Changes to a minibinder against an Oxalobacteraceae polyketide cyclase

A loop methionine stood out at this site on the polyketide cyclase from Oxalobacteraceae, because it offered a binder both a flexible nonpolar side chain and a backbone available for hydrogen bonding. A helical minibinder of 92 residues was placed against the site and changed step by step, each time from the best design so far, the baseline. All structures and outcomes described here were computed, and none was measured in an experiment.

Target sequence: MSDTTTLKETATAFLRLTAGGQVDDAFARYAAPGFRHHNPYFAADVATLRAAMKENAVRFPHMVYEVQRAIAEGPLVAVHARAVMEEGGMELATVHILRFEEGRIAEMWDIAQAAPVPMANRDGMF

Starting binder sequence: MSEEERSKAVKKAAGEFISSVLSAIEEAVEAEDPALVERVRKELMSKEAVSAIRRQVKTLKKLGATDAEVYSFVATMADLRQFILFYRPRKR

A model of the two together, with the target as the first chain:
């Protein structure tokens, strides 16, 4: 059984690599052969998701991806992160949920919430 | 200024701003032109877009916008910006 600390580290490493455009490296290192995704904006085939990740990195080469916290329970890790498309521009709160099989990521769900401008809550999203 | 006049002024200012953004998005989506979609997306994700939205909120408040009216504008803009961020042209 993989240690929850190890699963959290794997989850954040995968997400940092994909956010930075190192998509092929991320999948080769951390993804299970049958990787499935549940992003509602993309077709189910993993190739479509991977192409979208690469395109996003080209589109926003200075994107900031900051992990806020990770929570693990059994084979599941939820990663809460801040994504900023451009300094001073669009900010997102994201949650990715990753299901592990034998230490590799087999399934991913994602949720994003755009920061309102201005933000009424002085404590922010994080 | 009467409540009716205040409300109309707020709705007009917010509506014109939203309509301008929505028209740009609709044009890009209807054209199914990846370059136009990309340009609109980058513009709306930019620091300049954030500044423009903040200035418009100040304008709405000067016109007497209530908290609810400001929230409506802010939420609408967040939705439109999130839409174009994730939008992918449809296949035929």
């Amino acid at each position: 059984m993989s240690d929850t600390t190890t699963l959290k580290e794997t989850a954040t490493a995968f997400l940092r690599l994909t956010a930075g455009g190192q998509v092929d490296d991320a999948f080769a290192r951390y993804a299970a052969p049958g990787f499935r995704h549940h992003n509602p904006y993309f077709a189910a085939d993993v190739a479509t998701l991977r192409a979208a990740m690469k395109e996003n990195a080209v589109r926003f080469p200075h994107m900031v991806y900051e992990v806020q916290r990770a929570i693990a329970e059994g084979p599941l890790v939820a990663v809460h992160a801040r994504a900023v498309m451009e300094e001073g521009g669009m900010e997102l709160a994201t949650v990715h949920i990753l299901r592990f099989e034998e230490g590799r990521i087999a399934e991913m769900w994602d949720i994003a919430q755009a920061a309102p401008v201005p933000m009424a809550n002085r404590d922010g999203m994080f | 200024m009467s409540e009716e006049e205040r409300s109309k002024a707020v709705k007009k200012a917010a509506g014109e701003f939203i309509s301008s953004v929505l028209s740009a998005i609709e044009e890009a989506v209807e054209a199914e032109d990846p370059a136009l979609v990309e340009r609109v997306r980058k513009e709306l994700m930019s620091k300049e877009a954030v500044s423009a939205i903040r200035r418009q909120v100040k304008t709405l408040k000067k016109l007497g916008a209530t908290d609810a009216e400001v929230y409506s504008f802010v939420a609408t803009m967040a939705d439109l910006r999130q839409f174009i961020l994730f939008y992918r042209p449809r296949k035929r």

The first step changed I to Y at position 53, in the binder's third helix, and predicted binding was greatly reduced. I53 had rested against target V117, whereas the tyrosine variant could not be placed on the target with confidence. The long phenol side chain probably did not fit where a compact aliphatic group had sat.

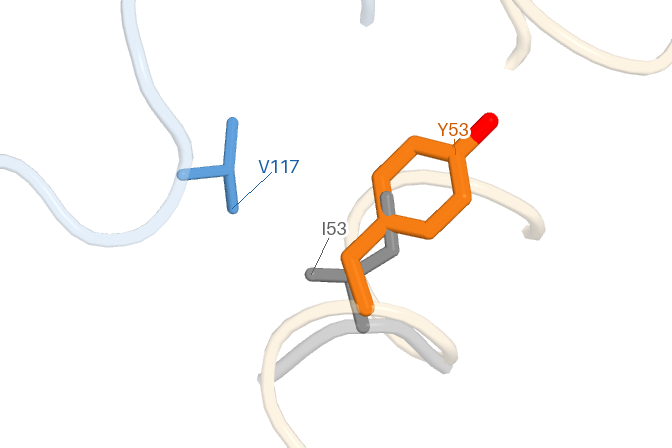
I to Y at binder position 53 beside target V117, with the old side chain in gray, the new one in orange and target residues in blue. The close-ups each come from a single predicted structure, whose polar contacts are dashed; only those that persist from model to model count as bonds in the text.

Changing Q to S at position 82, in the fourth helix, made the modelled interaction weaker. The glutamine had hydrogen bonded to the backbone of target A112 and A114 and lain against A114. Serine only grazed target M90 and A114, and binder L85 lost its contact with target M85. Serine was apparently too short to engage this strand well.

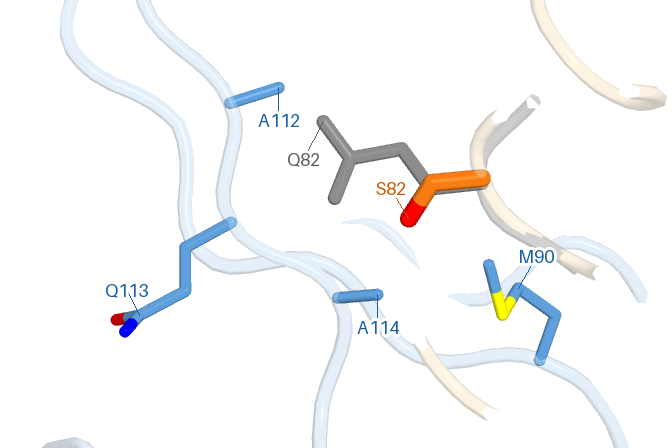
Q to S at binder position 82, with target M90, A112, Q113 and A114.

M to Q at position 45, in the second helix, was computed to be unfavorable. M45 had nestled among target F60, M85 and M90, with a hydrogen bond between its backbone and that of M90. Glutamine kept all of this except the M85 contact, while binder K42 lost its hydrogen bond to the backbone of target R59. A polar amide was likely a poorer match than a thioether for this greasy cluster.

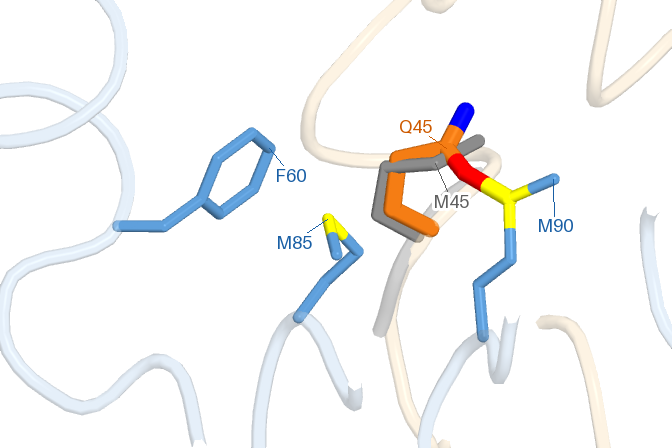
M to Q at binder position 45, with target F60, M85 and M90.

With I to L at position 53, predicted binding was essentially unchanged, and the baseline kept its isoleucine. Leucine met target V117 just as isoleucine had. Taken with the tyrosine result, this suggested that the position needed a moderately sized aliphatic group and cared little where it branched.

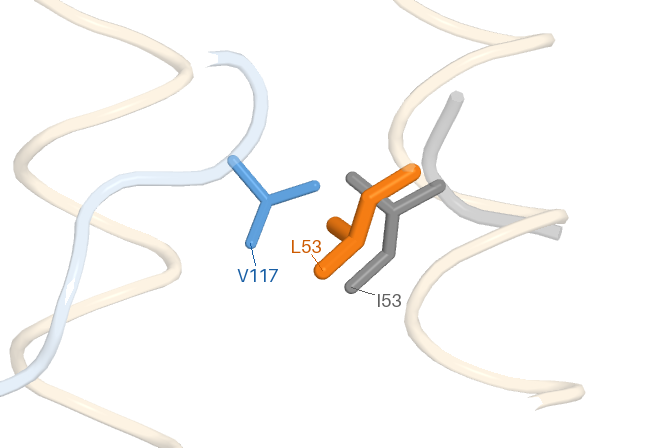
I to L at binder position 53, next to target V117.

The next step changed R to S at position 81, in the fourth helix, and predicted affinity was much lower. The arginine had lain against target M90, and with serine no reliable bound arrangement emerged. R81 had formed no salt bridge with the target, so its value may have been as a long side chain covering the methionine, something serine could not supply.

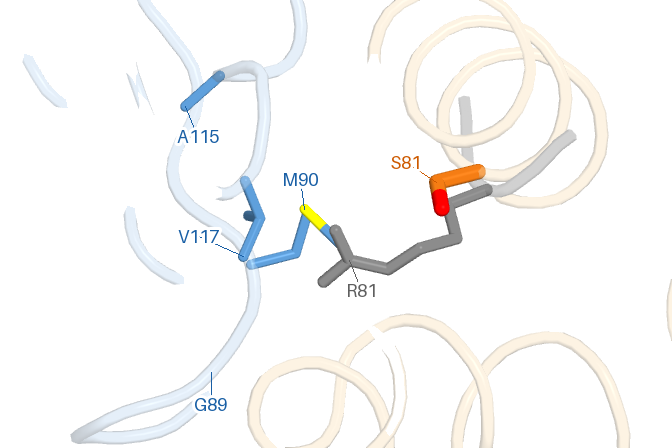
R to S at binder position 81, with target G89, M90, A115 and V117.

After M to W at position 45, the modelled interaction got far weaker. Methionine had fitted against target F60, M85 and M90, but the tryptophan variant's placement was too uncertain for its contacts to be read. Hydrophobicity alone seemed insufficient here, perhaps because a rigid indole could not adapt to the cluster as a slender, flexible chain could.

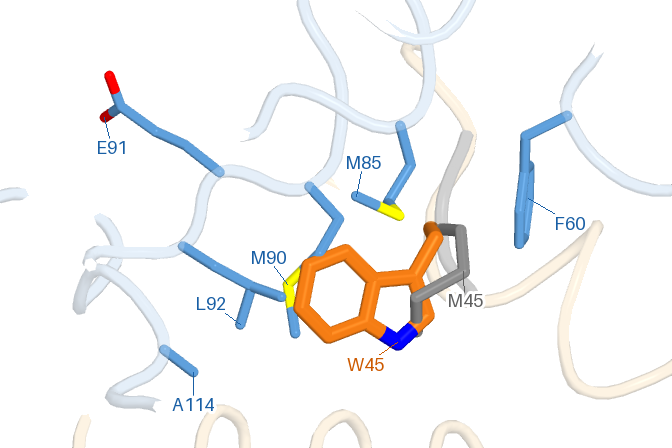
M to W at binder position 45, laid onto the earlier design's pose, with target residues including F60, M85, M90 and L92.

R to Y at position 88, in the loop after the fourth helix, left predicted affinity about level and was not kept. Arginine had touched target F42 and A52 and formed a salt bridge with E55. Tyrosine retained F42 and A52 and added target T48, but the salt bridge disappeared, as did the hydrogen bond from binder K42 to target R59. The ring's packing may have offset those polar losses.

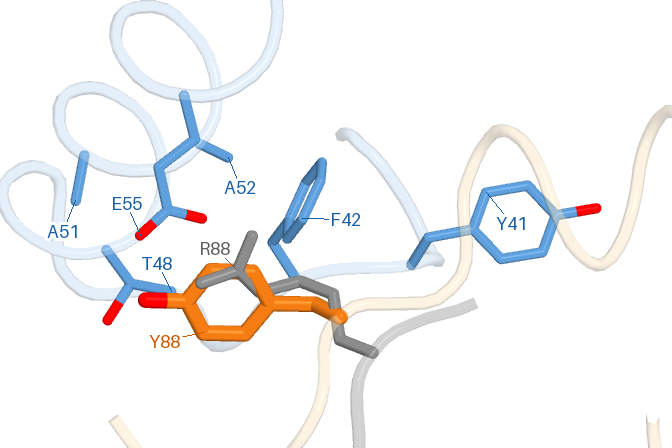
R to Y at binder position 88, with target Y41, F42, T48, A51, A52 and E55.

Changing R to K at position 81 reduced predicted binding. Lysine kept the positive charge and still lay against target M90, so the contacts did not explain the loss. One reading that also fitted the serine result was that arginine's reach and flat guanidinium group covered the methionine better than either replacement.

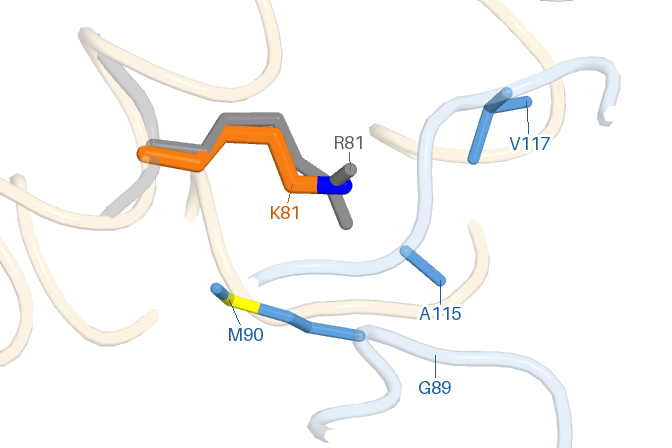
R to K at binder position 81, with target G89, M90, A115 and V117.

S to K at position 20, in the first helix, was computed to be roughly neutral, and the baseline stayed as it was. Neither residue made a persistent contact with the target, so the added charge presumably had little to act on.

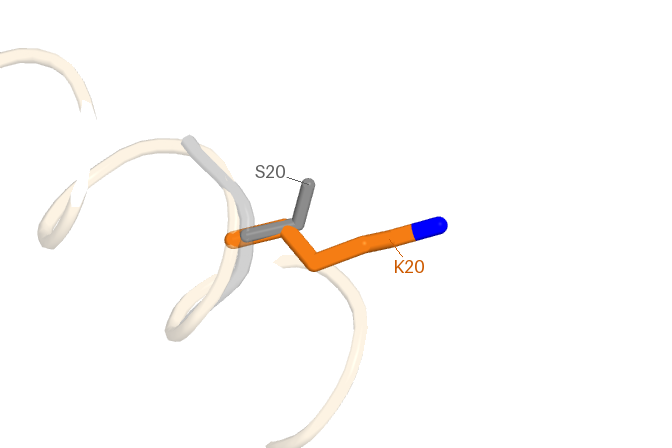
S to K at binder position 20, with no target residue near enough to be drawn.

The following step combined E to D at position 38, in the second helix, with R to Q at position 88, and predicted binding improved. The shorter aspartate preserved both the packing and the salt bridge that glutamate had made with target R59. At position 88, glutamine gave up target A52 and the salt bridge with E55, kept F42 and gained Y41. Elsewhere, binder L85 lost contact with target M90. An amide can lie well against aromatic rings, and a shorter acid has less freedom to lose in an ion pair, so either change could have helped. Neither was tested alone, and both were carried into the new baseline.

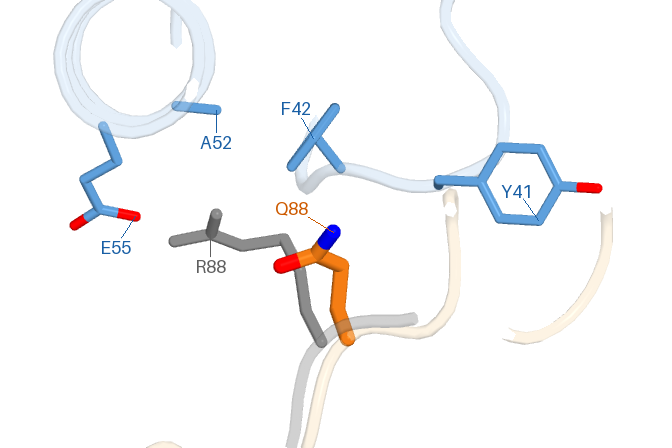
R to Q at binder position 88, with target Y41, F42, A52 and E55.

On that baseline, Q to F at position 82 made little difference to the modelled interaction and was not adopted. The hydrogen bonds to the backbone of target A112 and A114 gave way to ring contacts with target Y41, L92, A112 and A114, while binder F86 lost its contact with A112. Broad nonpolar packing could apparently stand in for the hydrogen bonds, whereas serine had offered neither.

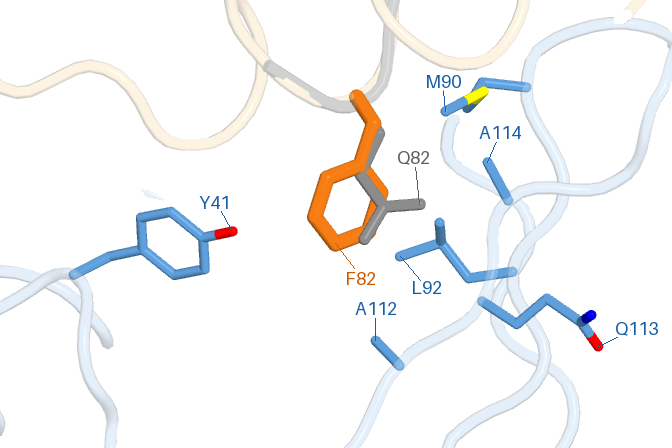
Q to F at binder position 82, with target Y41, M90, L92, A112, Q113 and A114.

V to L at position 57, in the third helix, lowered predicted affinity. Both side chains touched target P118, and the contacts gave no clear cause. Leucine's extra length may have been awkward against the rigid proline ring.

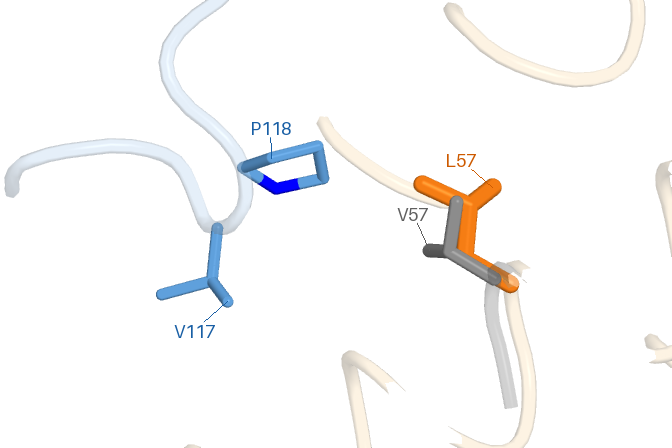
V to L at binder position 57, beside target V117 and P118.

A change of K to S at position 47, early in the third helix, left predicted binding about the same, so lysine stayed. Either residue touched target G88 and hydrogen bonded through its own backbone to target E86. A contact that relied on the main chain would plausibly be indifferent to this exchange of side chains.

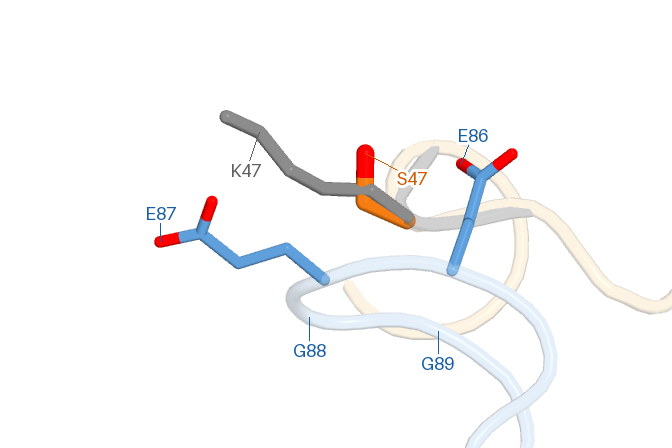
K to S at binder position 47, with target E86, E87, G88 and G89.

V to F at position 74, in the fourth helix, was computed to be strongly unfavorable. Valine had sat against target P116 and V117, and with phenylalanine the binder had no well-defined position on the target. The helix probably ran too close to this loop to admit an aromatic ring.

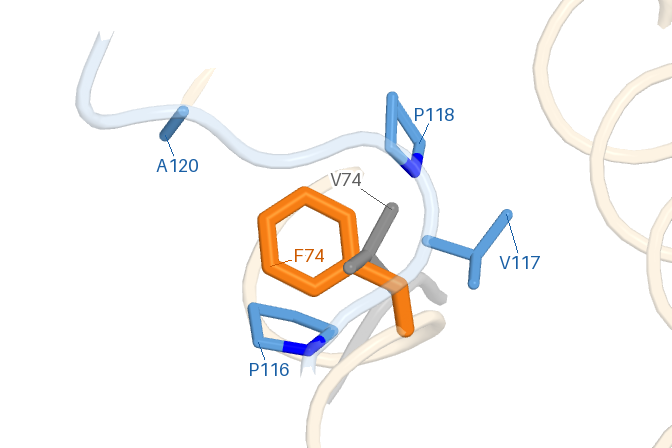
V to F at binder position 74, with target P116, V117, P118 and A120.

With V to G at position 74, the modelled interaction got much stronger, and this design became the baseline. Where valine had pressed on target P116 and V117, glycine only brushed those residues and P118. Its neighbors gained, however: binder V70 now met target P118, and binder Y71 reached P118 and M119. Removing the side chain likely let the target loop settle closer along the helix, which would also account for the phenylalanine result. Glycine usually costs a helix some stability, but the better fit appeared to outweigh that.

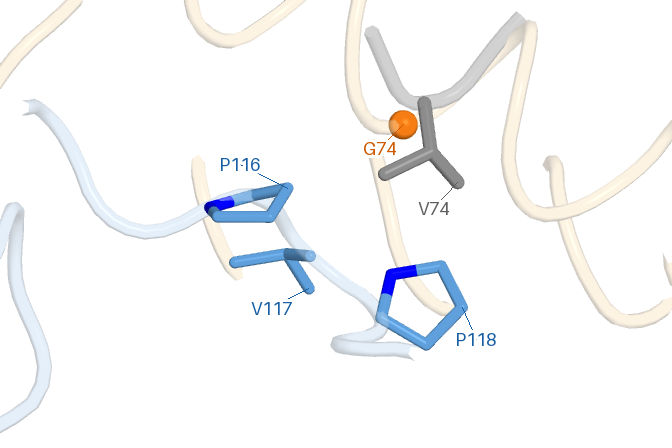
V to G at binder position 74, with target P116, V117 and P118.

S to G at position 19, in the first helix, had no appreciable effect on predicted affinity and was not retained. Neither serine nor glycine held a steady contact with the target, consistent with a position outside the interface.

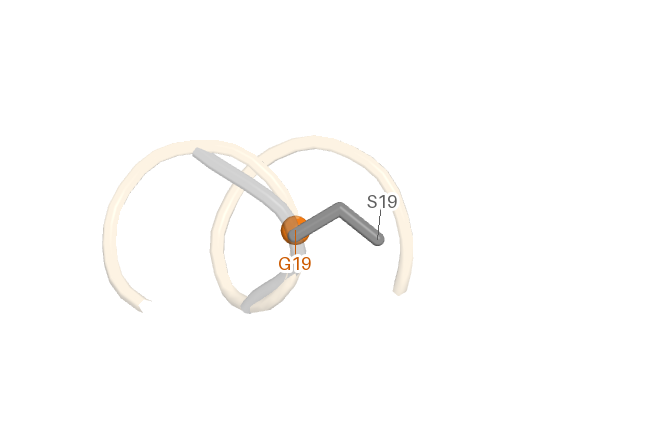
S to G at binder position 19, with no target residue close enough to show.

The best design overall carried E to D at position 38, V to G at position 74 and R to Q at position 88. Its predicted binding was greatly improved over the start, and its interface was modelled with confidence.

Final binder sequence: MSEEERSKAVKKAAGEFISSVLSAIEEAVEAEDPALVDRVRKELMSKEAVSAIRRQVKTLKKLGATDAEVYSFGATMADLRQFILFYQPRKR

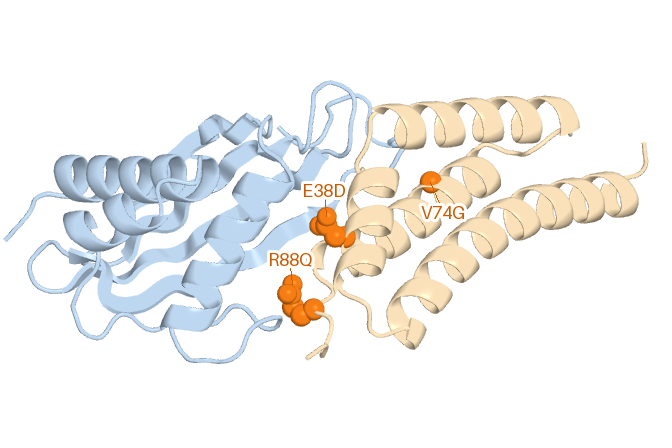
The whole final complex, with the target in pale blue, the binder in pale orange and the side chains that differ from the start as orange spheres.

Above all, the predictions favored leaving room for the target loop from P116 to A120. That meant glycine at binder position 74, with V70, Y71 and A78 lining the loop, isoleucine or leucine at 53, and valine over leucine at 57. Around target F60, M85 and M90, they favored a flexible, nonpolar methionine at binder position 45 and arginine at 81. Position 82 needed enough reach to engage the target strand, through either glutamine's hydrogen bonds or phenylalanine's packing. Binder L85 and F86 added hydrophobic contacts nearby but were never varied. Aspartate at 38, facing target R59, and glutamine at 88, against target Y41 and F42, were favored as a pair. The models argued against aromatic bulk at binder positions 45, 53 and 74, a polar amide at 45, and shorter side chains at 81 and 82, while the changes tried at 19, 20 and 47 mattered little.